The target is NSFL1 cofactor p47 from Symbiodinium, possibly a single domain of that protein. The site lies near the C-terminal end of the sequence, mostly on loops, with a short helical stretch between them.

Target sequence: MVRFLYAGFPALFLAEVARCTDSVAFARAVDATKPKTKIQIRFHDGTRKAQEFNEDHTVGDLRAFCAQCVGGQAMTIMGGFPPKPIADDQLTLKDAGLLNAAVTVKPA

The binder is a 113-residue nanobody, numbered sequentially along its chain rather than by an antibody scheme.

Starting design: DVQLQASGGGSVQAGGSLRLSCVASQNIDDFSVMGWYRQVPGSQRERVALINDRGPSYAGSVEGRFTISRDNAKNSIYLQMNNLKPEDSAVYYCRALYYGSYWGQGTQVTVSS

Predicted structure:
Amino acid sequence: MVRFLYAGFPALFLAEVARCTDSVAFARAVDATKPKTKIQIRFHDGTRKAQEFNEDHTVGDLRAFCAQCVGGQAMTIMGGFPPKPIADDQLTLKDAGLLNAAVTVKPA
Amino acid sequence: DVQLQASGGGSVQAGGSLRLSCVASQNIDDFSVMGWYRQVPGSQRERVALINDRGPSYAGSVEGRFTISRDNAKNSIYLQMNNLKPEDSAVYYCRALYYGSYWGQGTQVTVSS
């Protein structure tokens, strides 16, 4: 549909937002034999996505999924209540306190 | 600037107990994660125990023997270490995760057999 070389076209922006509904290509695939968790993700444009991970997936895996949705931009992941920055990509989602949590993704 | 002051290390015989303390310069509710890591010379720091809004988590090697806790009124976390073994000997570091990773100075724990 839209080539990467055509800047400023509204369809390119819409294609980036639409990718949030597709399968994750960057994270280790969800392993159905391991404990799973669902994270509610709110993006800066108000788009929301519920995405399934394993509990031993990492903050880095979450960031990679979110980066796919927003076109690779650097971002801050805010989680918990009240929201707090989670700035360690090597933590598991469990150790980061993100199991079944809501997170907000903001531009860095 | 986040500052962390760790204390409570010392020497103890195998089977003994120690309690580590870490005092933060600000409200510990600000941190998404706090906890303890340990390091022996020549190795990387390893996770021992972490605490977040959902509660504690432990490395398998210490589960059932160590307990992490927090006291918000004192801006502190603690590590109660029971049934200590010689392999628990290390420098223990307090960590807080905020907009970056912040570390206290180490406190030496030595467990003799």
């Amino acid at each position: 549909m839209v080539r990467f070389l055509y800047a400023g076209f509204p369809a390119l922006f819409l294609a980036e937002v639409a990718r949030c509904t597709d399968s994750v290509a960057f994270a280790r695939a969800v392993d159905a034999t391991k404990p799973k968790t669902k994270i509610q993700i709110r993006f800066h444009d108000g788009t929301r996505k519920a995405q399934e991970f394993n509990e031993d997936h990492t903050v880095g895996d979450l960031r990679a999924f979110c980066a796919q949705c927003v076109g690779g931009q650097a971002m801050t992941i805010m989680g918990g209540f009240p929201p707090k920055p989670i700035a360690d990509d090597q933590l598991t989602l469990k150790d980061a306190g993100l199991l079944n949590a809501a997170v907000t993704v903001k531009p860095a | 600037d986040v500052q962390l002051q760790a204390s409570g290390g010392g020497s103890v015989q195998a089977g003994g107990s120690l309690r580590l303390s870490c005092v933060a310069s600000q409200n510990i509710d600000d941190f998404s994660v706090m906890g303890w890591y340990r390091q022996v010379p020549g190795s990387q720091r390893e996770r021992v125990a972490l605490i977040n809004d959902r509660g504690p988590s432990y490395a398998g090697s210490v589960e059932g023997r160590f307990t992490i806790s927090r006291d918000n009124a004192k801006n502190s976390i603690y590590l109660q270490m029971n049934n200590l073994k010689p392999e628990d000997s290390a420098v223990y570091y307090c960590r807080a995760l905020y907009y970056g990773s912040y570390w206290g100075q180490g406190t030496q724990v030595t467990v003799s057999s």

At the outset, the binder's CDR1 lies against target Lys84 and Pro85, and its CDR3 follows target Pro85 through Asp88. CDR2 meets target Lys84 and the stretch from Lys94 to Leu99. Every structure and binding outcome here is computed, and nothing has been measured. Each round alters the working design, the best one so far.

Round 1 changes binder Arg54 to Asp. This CDR2 arginine rests on target Gly97 and hydrogen-bonds to the backbone of target Leu99. What does reversing its charge do?

Prediction: The variant is a much poorer predicted binder and is dropped. No reliable pose emerges. Aspartate is short and cannot donate a side-chain hydrogen bond, so it probably cannot replace arginine against this loop.

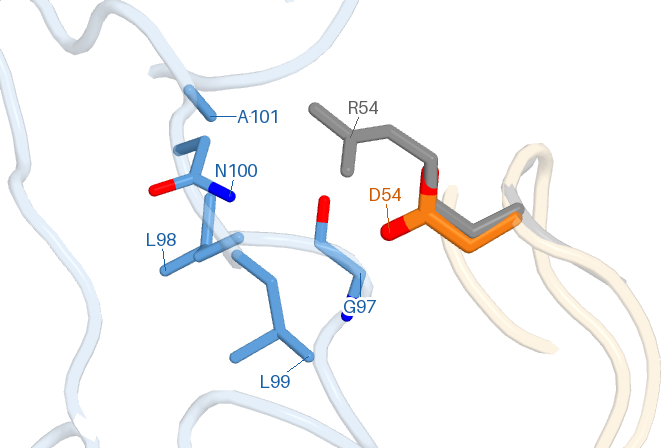
Arg54 to Asp, overlaid on the earlier pose near target Gly97 and Leu99, with the old side chain gray, the new one orange and target residues blue. Each close-up shows one of several predicted models, with close polar atoms joined by dashes; the text goes by what most predictions agree on, which may be fewer bonds.

Round 2 changes Leu97 to Thr in the binder's CDR3, where leucine lies against target Ile86, Ala87 and Asp88. How does a smaller, polar residue fare?

Prediction: This is a better predicted binder and becomes the working design. Threonine keeps Ala87 and Asp88 but leaves Ile86. Binder Val33 now reaches target Leu91, while binder Asn52 loses its packing against target Gly97. A compact side chain may let the surfaces settle together more easily.

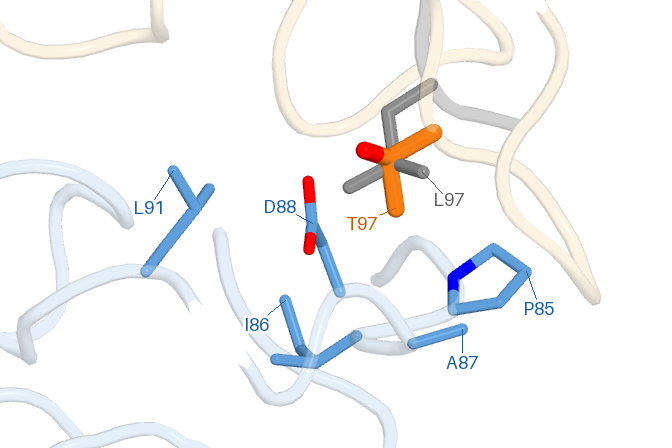
Leu97 to Thr beside target Ile86, Ala87 and Asp88.

Round 3 changes binder Val33 to Gln. This CDR1 valine touches target Leu91 and Ala96. What happens with a longer, polar side chain?

Prediction: The result is a far poorer predicted binder with no dependable pose, so valine stays. An amide probably suits this small nonpolar patch badly.

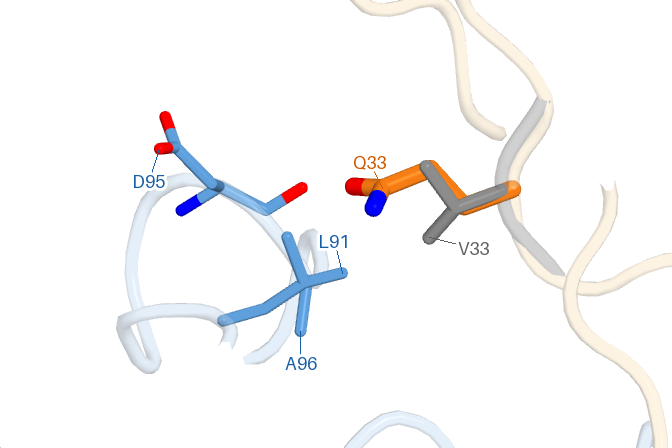
Val33 to Gln, overlaid on the earlier pose near target Leu91 and Ala96.

Round 4 changes binder Arg54 to Gly, removing the side chain at target Gly97 and Leu99. How does the design respond?

Prediction: It is a much poorer predicted binder, and arginine is retained. Glycine makes no lasting contact, although binder Asn52 gains packing against target Ala96 and Gly97. Since glycine and aspartate both fare badly, the likely problem is losing arginine's reach and hydrogen bonding, rather than just adding negative charge.

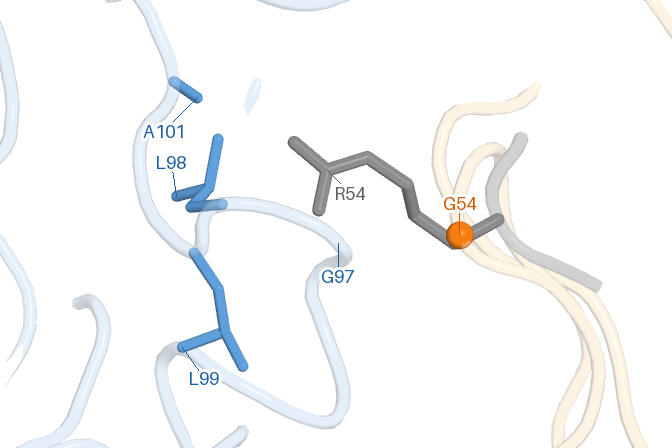
Arg54 to Gly beside target Gly97 and Leu99.

Round 5 changes Asn52 to Arg in the binder's CDR2. The asparagine hydrogen-bonds to the backbone of target Asp95. What does a long, positive residue do here?

Prediction: The substitution gives a poorer predicted binder and is set aside. Arginine bonds to the backbone of target Lys94 and Asp95 and lies against Gly97, while binder Thr97 gains a hydrogen bond to target Asp88. These added contacts do not explain the decline.

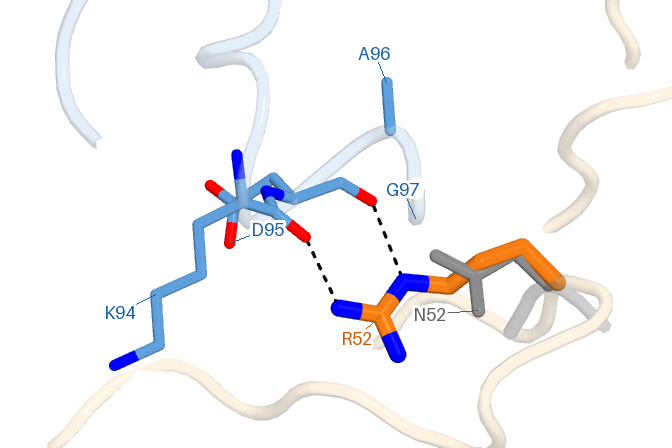
Asn52 to Arg beside target Lys94, Asp95 and Gly97.

Round 6 combines binder Val33 to Asn with Tyr98 to Leu. The valine touches target Leu91 and Ala96, and the CDR3 tyrosine rests on target Pro85. How does the pair fare?

Prediction: Together they make a far poorer predicted binder, without a trustworthy pose, and neither is kept. An amide at position 33 is a plausible culprit, as with glutamine, but the leucine's effect cannot be separated.

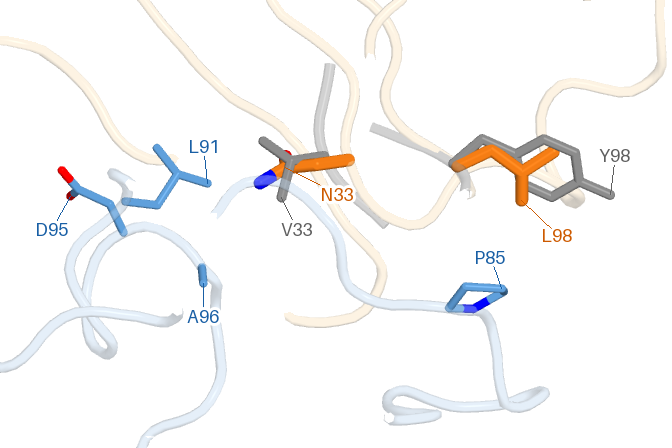
Val33 to Asn and Tyr98 to Leu near target Pro85, Leu91 and Ala96.

Round 7 changes Asp29 to Glu in the binder's CDR1, at a residue whose backbone hydrogen-bonds to target Lys84. Does the extra length matter?

Prediction: Predicted binding is about the same, and the working design stands. The hydrogen bond persists, presumably because a main-chain interaction depends little on the side chain.

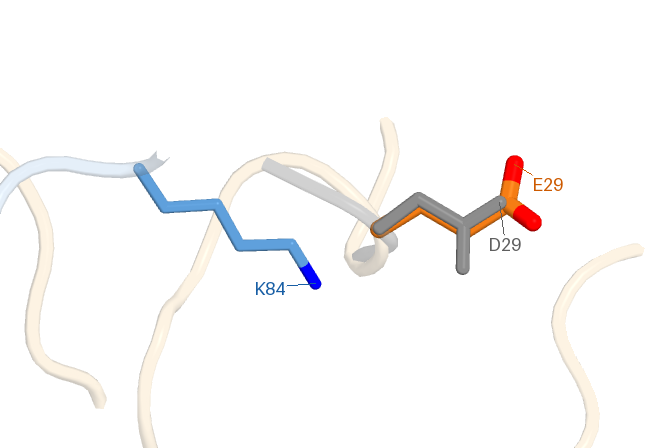
Asp29 to Glu beside target Lys84.

Round 8 combines binder Asp29 to Tyr with Tyr98 to Ser. The former position bonds through its backbone to target Lys84, and the latter rests on target Pro85. What follows from adding a ring at one and removing it at the other?

Prediction: The pair yields a better predicted binder, and both substitutions carry forward. Binder Tyr29 keeps the backbone bond and touches target Pro82. Binder Ser98 forms a backbone-to-backbone hydrogen bond with target Ala87, and binder Asp53 gains a bond to the backbone of target Phe81. Serine may let CDR3 approach more closely, but neither substitution can be credited alone.

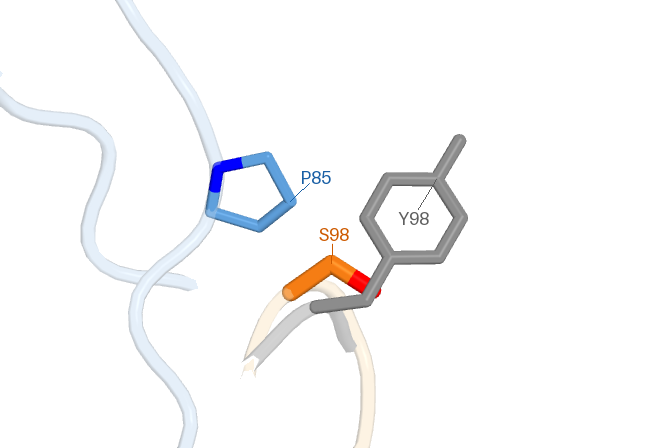
Tyr98 to Ser beside target Pro85.

Round 9 changes binder Asp53 to Trp. This CDR2 aspartate hydrogen-bonds to the backbone of target Phe81. How does a large aromatic residue compare?

Prediction: A better predicted binder results, and it becomes the working design. Tryptophan lies against target Gly80 and Phe81 and bonds to the backbone of target Gly97, so its broad ring probably helps by bridging these loops. Binder Tyr29 now leans on target Lys84, binder Asn52 on target Ala96, and binder Thr97 bonds to the backbone of target Ala87. Binder Val33 loses touch with target Ala96.

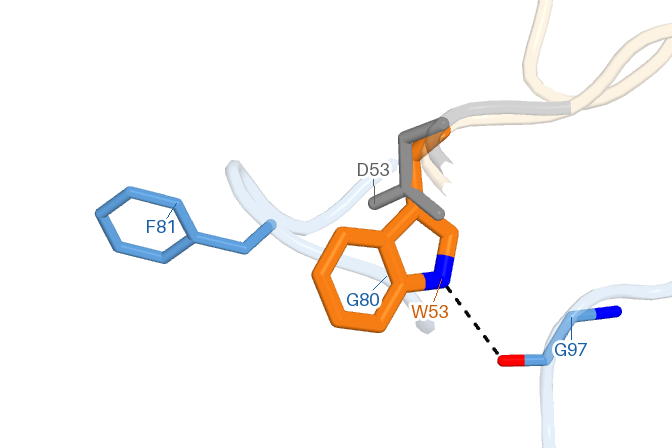
Asp53 to Trp beside target Gly80, Phe81 and Gly97.

Round 10 combines binder Phe31 to Tyr with Asn52 to Asp. The CDR1 phenylalanine only grazes target Lys84, while the asparagine bonds to the backbone of target Asp95 and touches Ala96. What do these close chemical relatives do?

Prediction: They produce a much poorer predicted binder with no reliable pose, and both are discarded. Aspartate loses the amide's hydrogen-bond donor and brings negative charge near target Asp95. That could account for the result, though the tyrosine may also contribute.

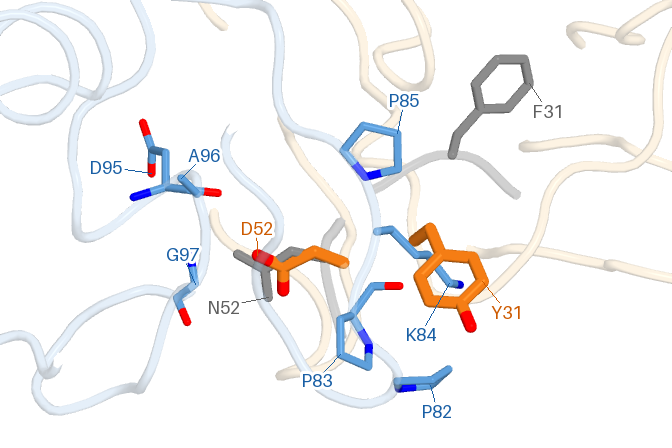
Asn52 to Asp and Phe31 to Tyr, overlaid on the earlier pose near target Lys84, Asp95 and Ala96.

Round 11 changes binder Tyr29 to Trp. The tyrosine leans on target Lys84 and bonds to it through the backbone. What does a larger ring do?

Prediction: This is a comparable predicted binder, so tyrosine remains. Tryptophan keeps the backbone bond and rests on target Pro82 instead, apparently an even trade.

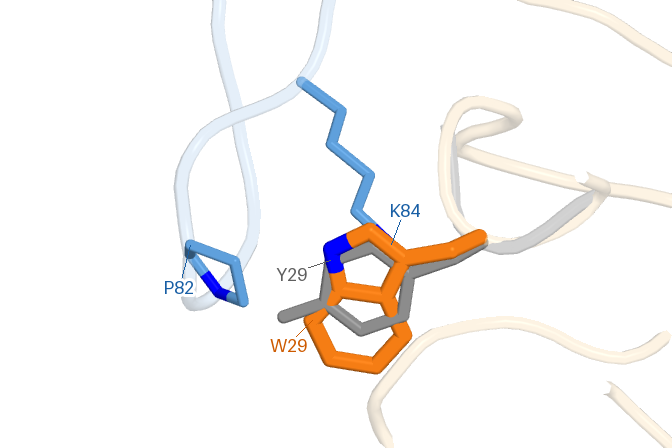
Tyr29 to Trp beside target Pro82 and Lys84.

Round 12 changes Ser101 to Leu in the binder's CDR3, where serine hydrogen-bonds to the backbone of target Asp88. How does a nonpolar replacement fare?

Prediction: Predicted binding hardly changes, and serine stays. Leucine lies against target Ala87 and Asp88, which may offset the lost hydrogen bond.

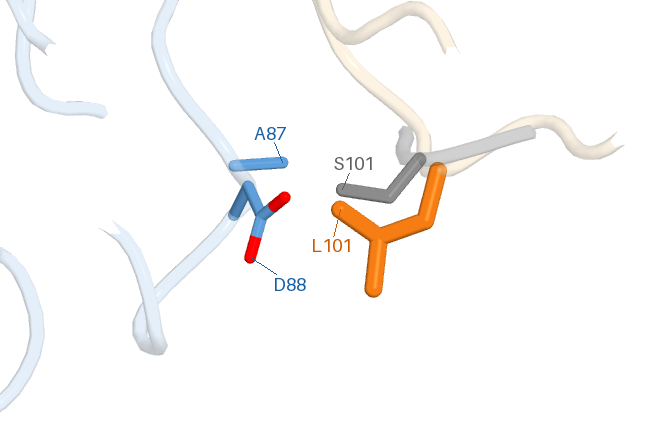
Ser101 to Leu beside target Ala87 and Asp88.

Round 13 changes binder Thr97 to Arg. The threonine bonds to the backbone of target Ala87 and Asp88 and sits against Asp88. What does a positive charge do beside this acid?

Prediction: The variant is a far poorer predicted binder, lacks a dependable pose and is dropped. Threonine outperforms both leucine and arginine, suggesting that space is tight. Binder Arg95 also already forms a salt bridge with target Asp88.

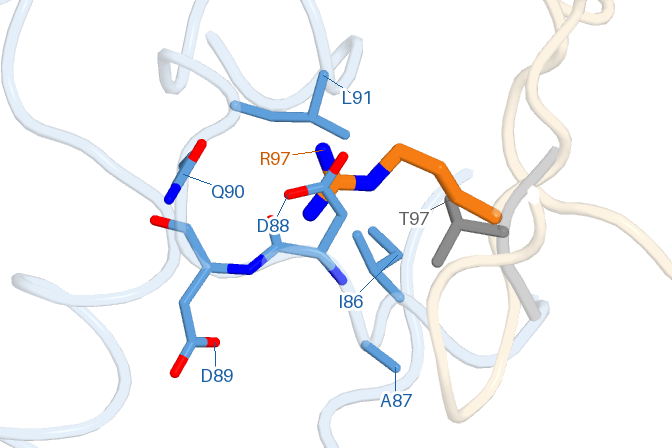
Thr97 to Arg, overlaid on the earlier pose near target Ala87, Asp88 and Leu91.

Round 14 changes binder Ser57 to Pro. This CDR2 serine hydrogen-bonds to target Asp95. What is the effect of a rigid ring?

Prediction: Proline makes a much poorer predicted binder and is not kept. It has no stable target contact, and the interface shifts. Binder Arg47 loses its packing against target Asp95, and binder Trp53 leaves target Phe81 for Gly79 and Lys84. Proline cannot donate a hydrogen bond and may also distort CDR2.

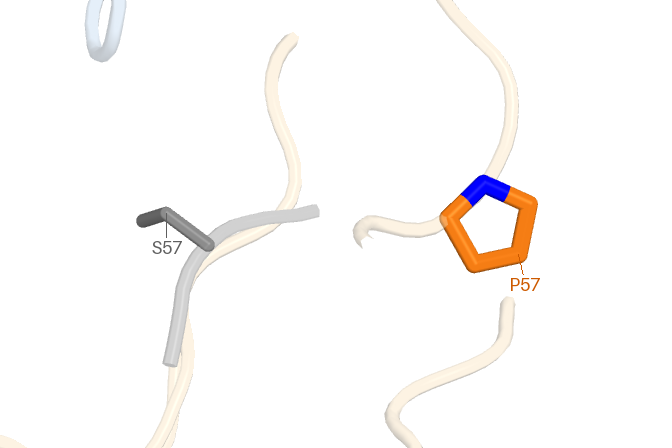
Ser57 to Pro, with the old binder overlaid on the new pose and no target residue near enough to draw.

Round 15 changes binder Tyr29 to Met, again at the residue that leans on target Lys84 and bonds to it through the backbone. How does a flexible side chain compare?

Prediction: It is a similar predicted binder, leaving the working design unchanged. The packing disappears but the backbone bond remains, further suggesting that this side chain matters little.

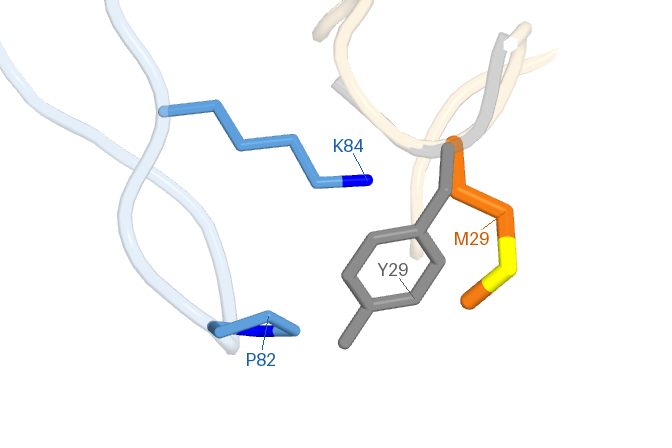
Tyr29 to Met beside target Pro82 and Lys84.

Round 16 combines binder Trp53 to Ser with Arg54 to Gly. Between them, the old residues touch target Gly80, Phe81 and Gly97 and bond to the backbone of Gly97 and Leu99. What happens when both shrink?

Prediction: The outcome is a far poorer predicted binder, and neither substitution is adopted. Serine only brushes target Gly80 and Phe81, and glycine holds no lasting contact. Binder Ser32 also loses its packing against target Lys84. Arg54 to Gly is already damaging alone, so serine's share is uncertain.

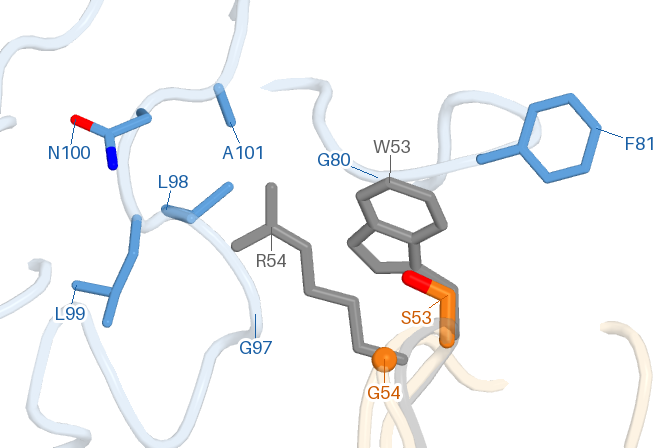
Trp53 to Ser and Arg54 to Gly beside target Gly80, Phe81, Gly97 and Leu99.

The best design overall comes from round 9 and carries Asp29 to Tyr, Asp53 to Trp, Leu97 to Thr and Tyr98 to Ser. It is a far better predicted binder than the start, with a confidently modelled interface.

Final design: DVQLQASGGGSVQAGGSLRLSCVASQNIYDFSVMGWYRQVPGSQRERVALINWRGPSYAGSVEGRFTISRDNAKNSIYLQMNNLKPEDSAVYYCRATSYGSYWGQGTQVTVSS

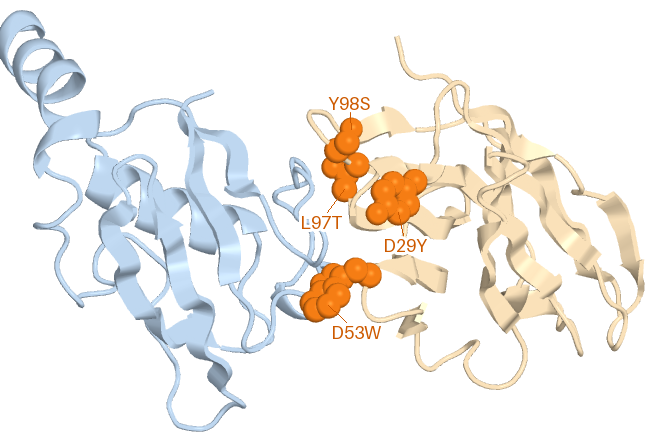
The final complex, with the target pale blue, the binder pale orange and side chains that differ from the start as orange spheres.

The predictions favor a binder that hydrogen-bonds to this target's exposed loop backbone. In CDR2, they favor a large aromatic at 53 against target Gly80 and Phe81, arginine at 54 reaching target Leu99, and asparagine at 52 with serine at 57 around target Asp95. In CDR3, they favor a small, polar threonine at 97 along target Ala87 and Asp88, with serine at 98 supported only as part of a pair. Binder position 33 appears to need a compact nonpolar residue against target Leu91. Binder Arg47 and Arg95 form salt bridges with target Asp95 and Asp88, respectively, though neither is varied here.

Binder position 29 tolerates varied side chains, and 101 accepts serine or leucine. The predictions argue against shortening binder Arg54, placing an amide at 33 or proline at 57, and putting arginine at 52 or 97, even with a target acid nearby.